The site on this MerR-type helix-turn-helix protein from Lachnospiraceae posed a mixed chemical problem: greasy side chains, which favor burial, lay among charged and polar ones, which need water or a partner. The binder was an antibody Fv. All structures and effects described here were computed, not measured.

Target: MKIKDVEKQVGISKANIRFYEEEGLIHPARNQENNYREYSESDVEQLREIKKLRLIGIPVQEIKDIYENRLRLYRKHYLTD

Starting design: VH: QVQLVQSGAEVKKPGSSVKVSCKASGGTFNMLIASWVRQAPGQGLEWMGWIISLLDMTNYAQKFQGRVIITADESSNTAYMELNSLKSEDTAVYYCAKIVTLRDGDDYGGETSVIAIWGQGTMVTVSS VL: DIVLTQTPLSLPVSLGDQASISCRSSQSLVDSYGNNRLHWYLQKPGQSPKLLIYKASNRISGVPDRFSGSGSGTDFTLKISRVEAEDLGVYFCSQFSFSRPYTFGAGTKLELK

Co-folded model of the target and the binder:
Amino acid sequence: MKIKDVEKQVGISKANIRFYEEEGLIHPARNQENNYREYSESDVEQLREIKKLRLIGIPVQEIKDIYENRLRLYRKHYLTD
Amino acid sequence: QVQLVQSGAEVKKPGSSVKVSCKASGGTFNMLIASWVRQAPGQGLEWMGWIISLLDMTNYAQKFQGRVIITADESSNTAYMELNSLKSEDTAVYYCAKIVTLRDGDDYGGETSVIAIWGQGTMVTVSS
Amino acid sequence: DIVLTQTPLSLPVSLGDQASISCRSSQSLVDSYGNNRLHWYLQKPGQSPKLLIYKASNRISGVPDRFSGSGSGTDFTLKISRVEAEDLGVYFCSQFSFSRPYTFGAGTKLELK
Repeated sequence: MKIKDVEKQVGISKANIRFYEEEGLIHPARNQENNYREYSESDVEQLREIKKLRLIGIPVQEIKDIYENRLRLYRKHYLTD
Repeated sequence: QVQLVQSGAEVKKPGSSVKVSCKASGGTFNMLIASWVRQAPGQGLEWMGWIISLLDMTNYAQKFQGRVIITADESSNTAYMELNSLKSEDTAVYYCAKIVTLRDGDDYGGETSVIAIWGQGTMVTVSS
Repeated sequence: DIVLTQTPLSLPVSLGDQASISCRSSQSLVDSYGNNRLHWYLQKPGQSPKLLIYKASNRISGVPDRFSGSGSGTDFTLKISRVEAEDLGVYFCSQFSFSRPYTFGAGTKLELK
């Protein structure tokens, strides 16, 4: 999925989508032929989640912290099973 | 003019459970992101856990892991803290707190989350 | 876990004195945007804590300008230029982040001599 399609489907501006990539909140692949960003379904779902968090007023730094904490909790649960 | 109103004081026996409620009132406010902090008599503040209800995500202080359950009900704008297997050491005032975003500039870098709004506290006394 | 060490734990004063309270963090509290995520609370007797200063130096609306916060990284200071009776109570520093446990200093009791 291209950035223009993501903007339309999720309702986040292209500028904000790029900003969230720069902040490390999403990691879209690059098309090998034209170097354009390609967004997976996982990227789209994460952008929807970021949009919800931003709508309720959570700062970008805290969204980074939330995802860092989620990764820590994931490692704890799966590595102890 | 948002207020957090907690349920009333409780006297409990060792081994029982308590569930404290915290409702936001006085504005358009929600408990989607909340924290619980307790204070034993004459003691400092002790963080118990937080919830991000939009993500079904909780994080509990290690001391309370396995004994505390924090929930939120978006429709009633109420957060709850349940503490199980009560001991005399759990005698404390239990505070709910709202995490708010404060800003000191025009860009994203000036925003921060902080516990800014506290409930009145709920005294829980555990004695035989 | 980030440990916050407050000094002193008890600070006896006369009204009109200057008061200074230190908070030292076991780790830097600077976020990726340069904010020092260190906050100051006052708890008066029989009351819940109230936020005074956020991000080391920003006063909450309604907090008198005799309160000032300073510091960065790991070393932070709260100053009261002229202590008034309404300033008495316990002062806590705290740090908040969703990436780690929320922690508080042990508190500094500001009390009359």

Numbering runs sequentially along each chain, not by an antibody scheme. Binder residues are marked VH or VL, and unmarked residues are the target's.

Within the binder, VH I52->N, L54->Q and L55->F decreased predicted affinity relative to the starting design. The original CDR-H2 side chains had rested against I66, I56 and E49, respectively. The candidate could not be placed reliably, perhaps because polar amides suited the two isoleucines poorly.

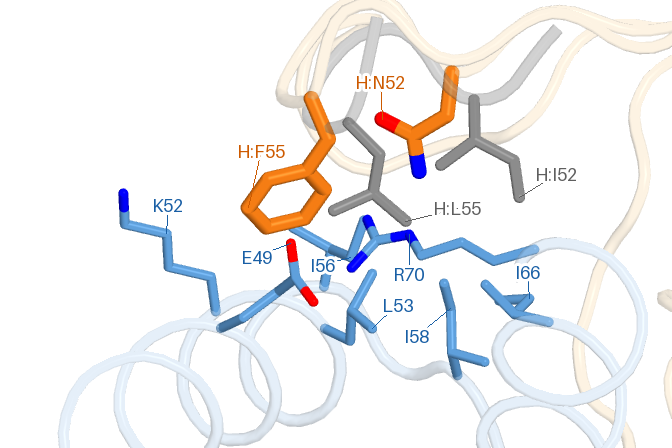
VH L55->F and I52->N are overlaid on the earlier pose near E49, L53 and I66, with old side chains gray, new ones orange and target residues blue. Throughout, dashed lines are the polar contacts of just the one model drawn; some don't hold up in repeat predictions, and the text doesn't count them.

The bottom line on VH L54->K, VH Y108->E and VL R37->H was poorer predicted binding. The glutamate traded the tyrosine's hydrogen bond to N16 for a salt bridge with R54. However, the lysine left I56, the histidine lost the arginine's salt bridges to E62 and D65, and the pose shifted, loosening CDR-H2.

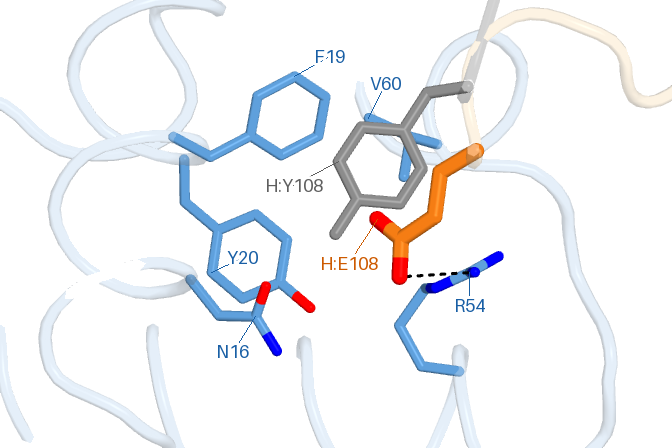
VH Y108->E is shown with N16, F19, R54 and V60.

VH E111->W and T112->R, with VL S32->E and F98->K, were flagged as probably far looser than the working design. No dependable pose emerged. The substitutions removed VH E111's salt bridge to R54, VL S32's hydrogen bonds to Q61 and K64, and the VL F98 ring that lay across E62, D65 and I66.

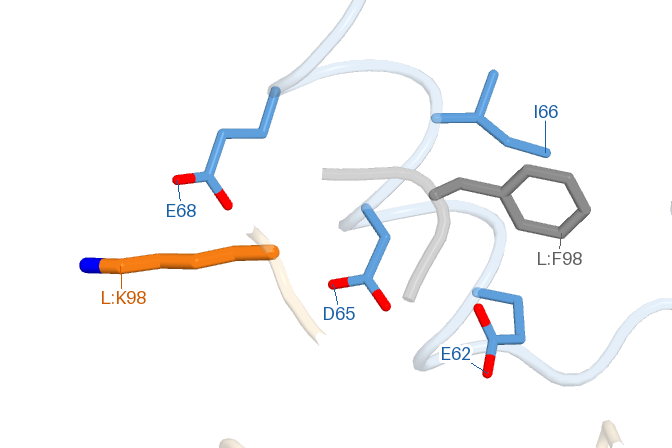
VL F98->K is overlaid on the earlier pose beside E62, D65 and I66.

For VH L55->E with VL S97->E and F98->D, the computed call was weakened binding. The original residues had met E49, D65 and the E62/D65/I66 patch, respectively. Placement was uncertain, but setting carboxylates opposite acidic residues plausibly caused repulsion.

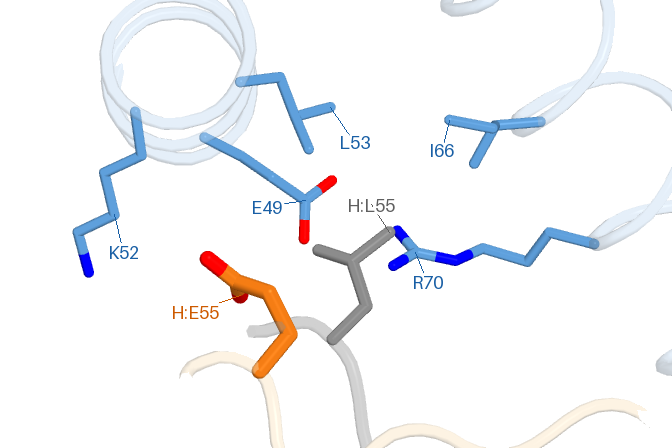
VH L55->E is overlaid on the earlier pose near E49, K52 and L53.

Together, VH F29->I, N59->F, T101->V and D104->N increased predicted affinity. VH N59 had only grazed the target, whereas phenylalanine settled against N69 and L73, possibly burying more nonpolar surface. VH V101 stayed on P59 without the threonine's hydrogen bond to the G57 backbone, and the other two positions made no lasting contact. Elsewhere, VH S113 gained a hydrogen bond to E62 and VH E111 lost its bridge to R54. This became the working design.

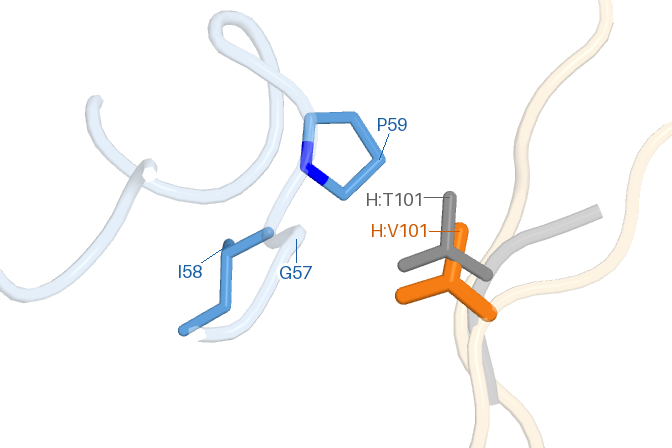
VH T101->V is shown beside G57, I58 and P59.

VH D106->N, VH T112->I and VL Y33->N came out with improved predicted binding and were carried forward. The contacts did not explain why. VH 106 stayed off the target, VH 112 still brushed E62, and VL 33 still met Q61, while D65 lost its bonds to VL R37 and S97.

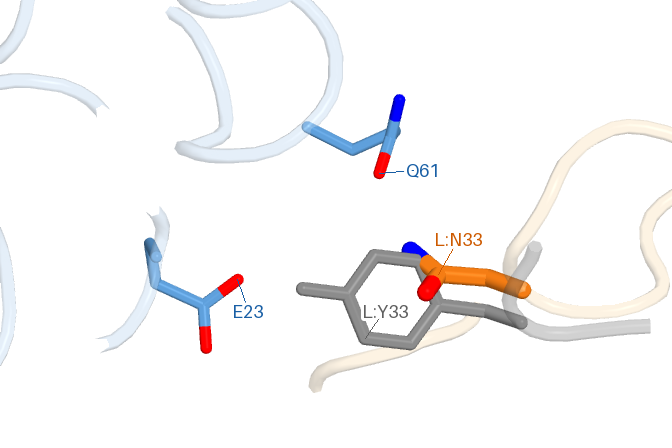
VL Y33->N is shown with E23 and Q61.

The pair VH N30->V and I112->N was probably far looser than the working design. The old residues had only skimmed I56 and E62, and the candidate had no trustworthy pose, so the size of the drop went unexplained.

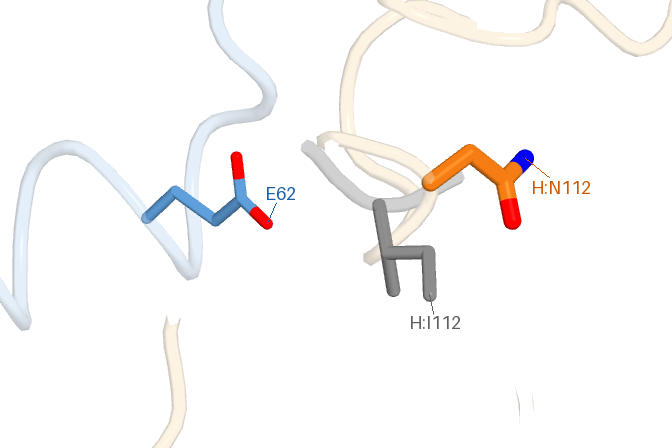
VH I112->N is overlaid on the earlier pose near E62.

With VH S113->V, VL F98->Y and VL S99->A, binding was predicted to weaken greatly, and no clear pose formed. Valine lacked the hydroxyl that VH S113 had offered E62, tyrosine added one to the ring lying against I66, and alanine trimmed a serine resting on D65. Any of these could have contributed.

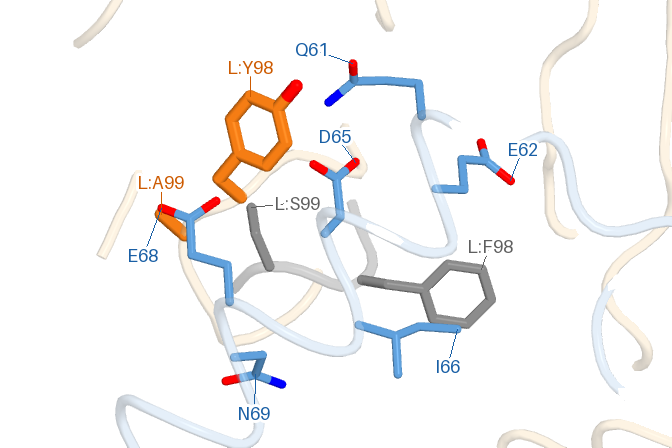
VL F98->Y and S99->A are overlaid on the earlier pose near E62, D65, I66 and N69.

VH L54->E with VL R37->Y, F98->N and S99->V sharply decreased predicted affinity. The binder adopted a different pose. VH 54 gave up its fit against K52 and I56, VL 37 lost its bridge to E62, and VL 98 and 99 left D65. Losing nonpolar packing and charge pairing together may have unseated it.

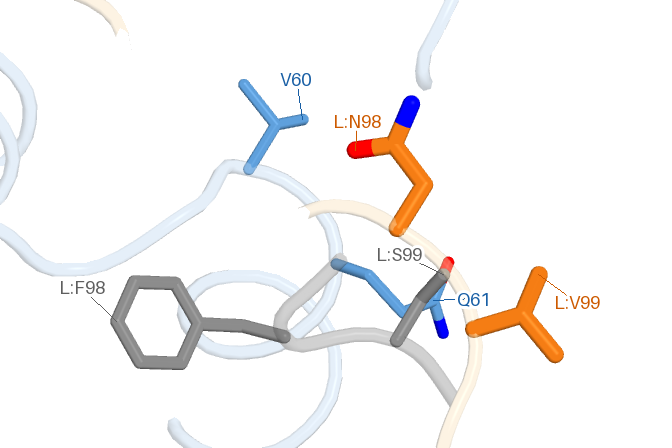
VL F98->N and S99->V are shown near V60 and Q61, with the old binder laid onto the new pose.

The bottom line on VH Y108->R and G109->K was improved predicted binding, and both joined the working design. The tyrosine had by then lost its initial contacts, and neither new residue held onto the target. CDR-H2 resettled, with VH I52 moving from L53 to I66 and VH M57 reaching N69 and R70. The benefit seemed indirect, perhaps from loop shape or added positive charge.

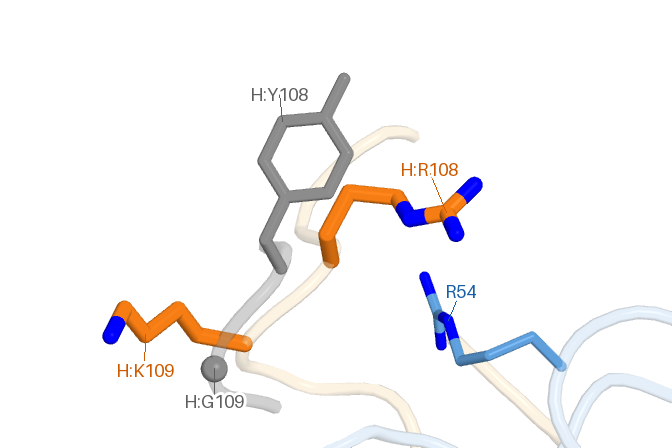
VH Y108->R and G109->K are shown with R54.

VH I52->F, VH I112->N and VL F98->W were flagged as probably much looser. VH I52 and VL F98 had both pressed against I66, so enlarging them may have crowded it. The pose was too uncertain to tell, and the asparagine at VH 112 could also have mattered.

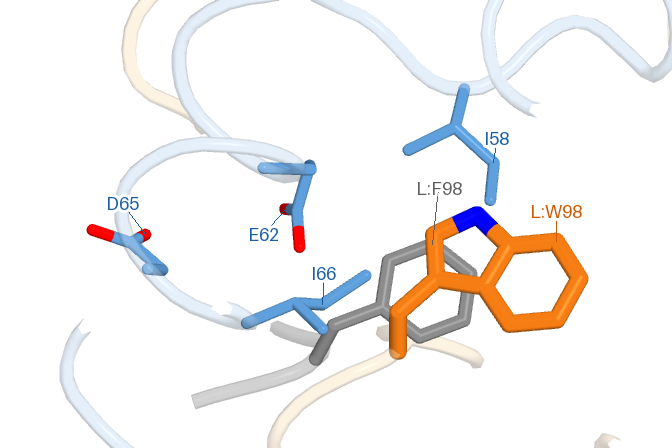
VL F98->W is shown with I58, E62, D65 and I66.

For VH L32->I and S113->A with VL S97->D and F98->L, the computed call was greatly weakened binding, without a credible pose. VH L32 had only grazed I56. Likelier costs were the lost hydroxyl at E62, an aspartate near D65, and a leucine replacing the broad ring over I66.

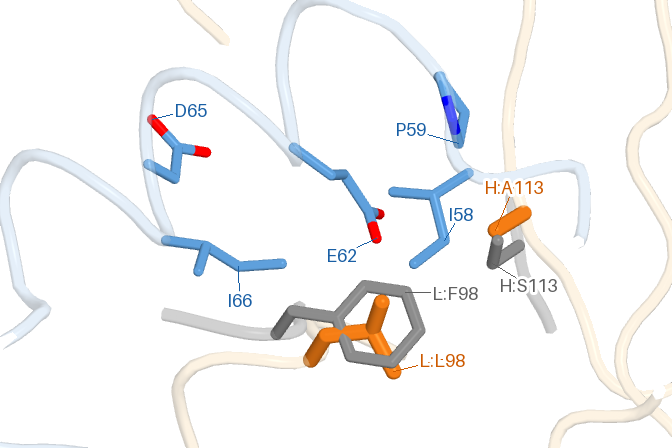
VL F98->L and VH S113->A are shown with E62, D65 and I66.

VH I112->F, VH S113->G and VL R37->K substantially decreased predicted affinity. Lysine preserved the salt bridge to E62, but glycine lost the serine's hydrogen bonds to it, and phenylalanine merely brushed P59. CDR-H2 also let go of I66, N69 and R70. A restored bridge from VH E111 to R54 apparently did not compensate.

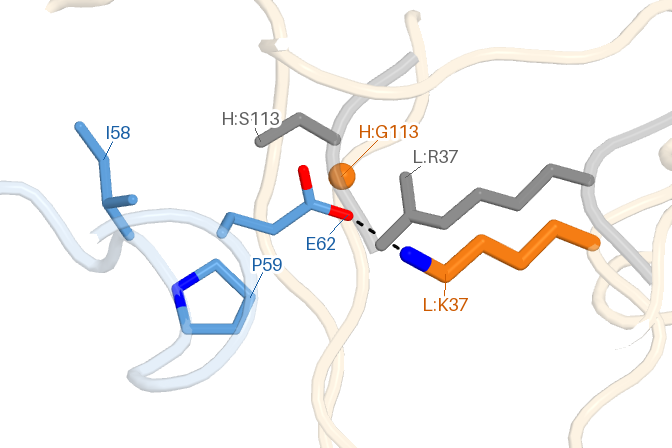
VH S113->G and VL R37->K are shown with I58, P59 and E62.

VH M57->D, I112->R and S113->Y gave much poorer predicted binding and no settled pose. Aspartate replaced a flexible, nonpolar methionine spanning I66, N69 and R70. The two bulky CDR-H3 residues may also have disrupted the close approach to E62.

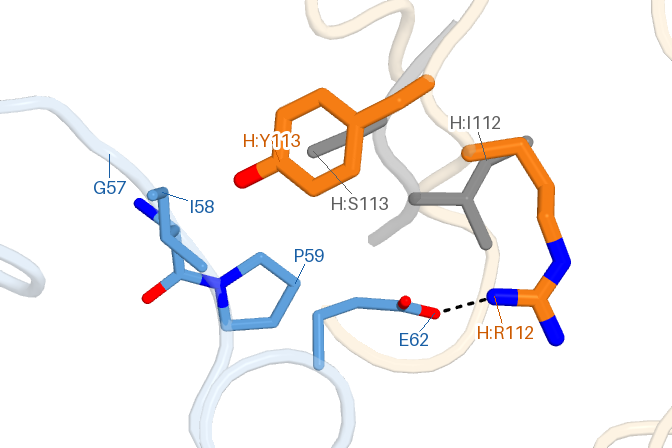
VH S113->Y and I112->R are shown with I58, P59 and E62.

The set VH L54->M, L55->P and V101->Y was probably far looser than the working design. Tyrosine kept the valine's contacts with I58 and P59 and reached E62. Methionine, however, only skimmed K52 and I56, proline exchanged E49 for K52, and VH M57 left N69 and R70, suggesting a distorted CDR-H2.

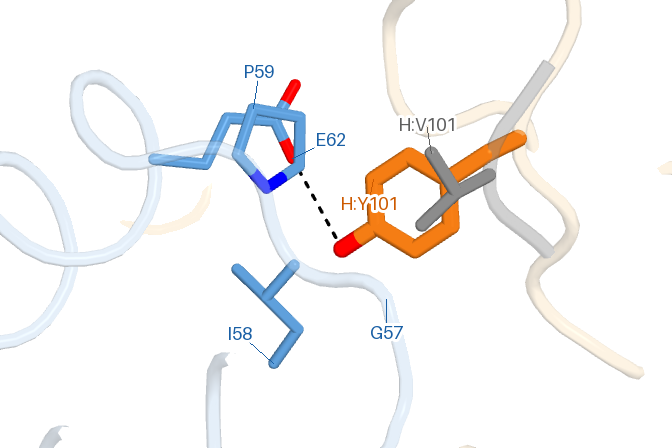
VH V101->Y is shown with I58, P59 and E62.

With VH T58->I, VL N33->F and VL F98->P, binding was predicted to weaken greatly. The new phenylalanine spread from Q61 onto F19, E23 and V60 as the pose shifted. Proline lost I66 and the backbone hydrogen bond to N69, VH 58 left L73, and VH I33 and I52 slipped off I56 and I66. The new contacts seemed a poor exchange.

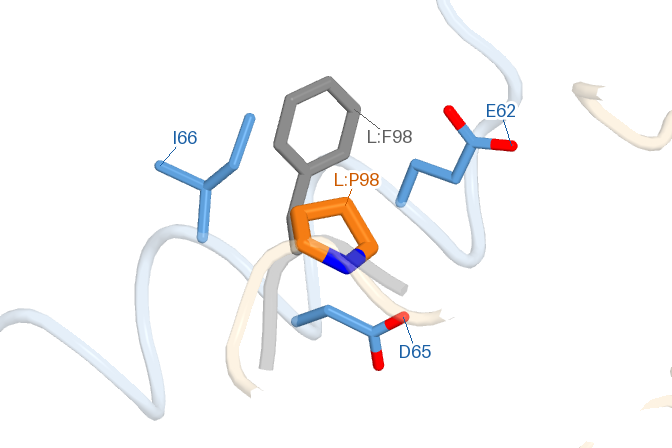
VL F98->P is shown with E62, D65 and I66.

VH F59->I and S113->P with VL N33->T and S99->D markedly decreased predicted affinity. Isoleucine kept L73 but lost N69, and threonine left Q61. Proline, with neither a hydroxyl nor a backbone NH, touched E62 without hydrogen bonding. The aspartate sat close to D65, probably repelling it.

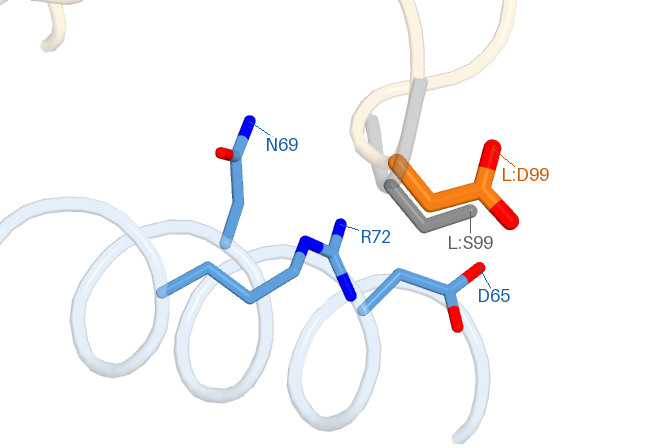
VL S99->D is shown with D65, N69 and R72.

The best design overall combined VH F29->I, N59->F, T101->V, D104->N, D106->N, Y108->R, G109->K and T112->I with VL Y33->N. It was predicted to bind far better than the start, with moderate confidence in the interface.

Final design: VH: QVQLVQSGAEVKKPGSSVKVSCKASGGTINMLIASWVRQAPGQGLEWMGWIISLLDMTFYAQKFQGRVIITADESSNTAYMELNSLKSEDTAVYYCAKIVVLRNGNDRKGEISVIAIWGQGTMVTVSS VL: DIVLTQTPLSLPVSLGDQASISCRSSQSLVDSNGNNRLHWYLQKPGQSPKLLIYKASNRISGVPDRFSGSGSGTDFTLKISRVEAEDLGVYFCSQFSFSRPYTFGAGTKLELK

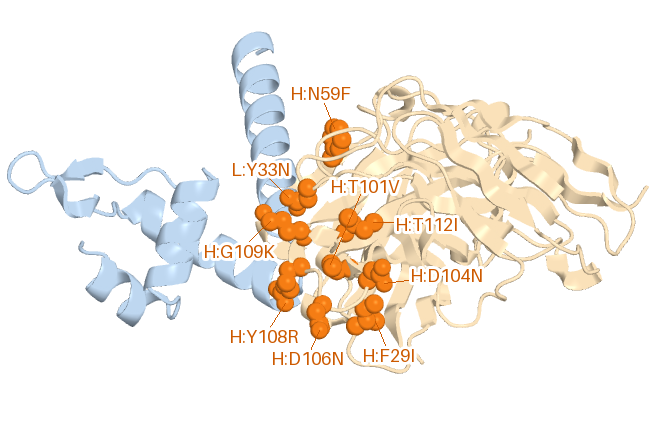
The final complex is shown with the target pale blue, the binder pale orange and the side chains that differ from the start as orange spheres.

Because substitutions always came in groups, each positional preference remained an inference. The predictions favored nonpolar coverage: VH I33 and V101 over the I56 to P59 stretch, leucines at VH 54 and 55 along E49 to I56, VH I52 and M57 on I66, and phenylalanine at VH 59 against N69 and L73. At VL 98 they favored phenylalanine across E62, D65 and I66, since every candidate replacing it fared worse. E62 was best served by a small hydroxyl residue at VH 113 and arginine at VL 37, with VL serines 32 and 99 meeting Q61 and D65. The predictions disfavored acids facing E49, E62 or D65, polar or charged replacements in the CDR-H2 packing surface, and new contacts gained at the expense of the hold on I66 and N69.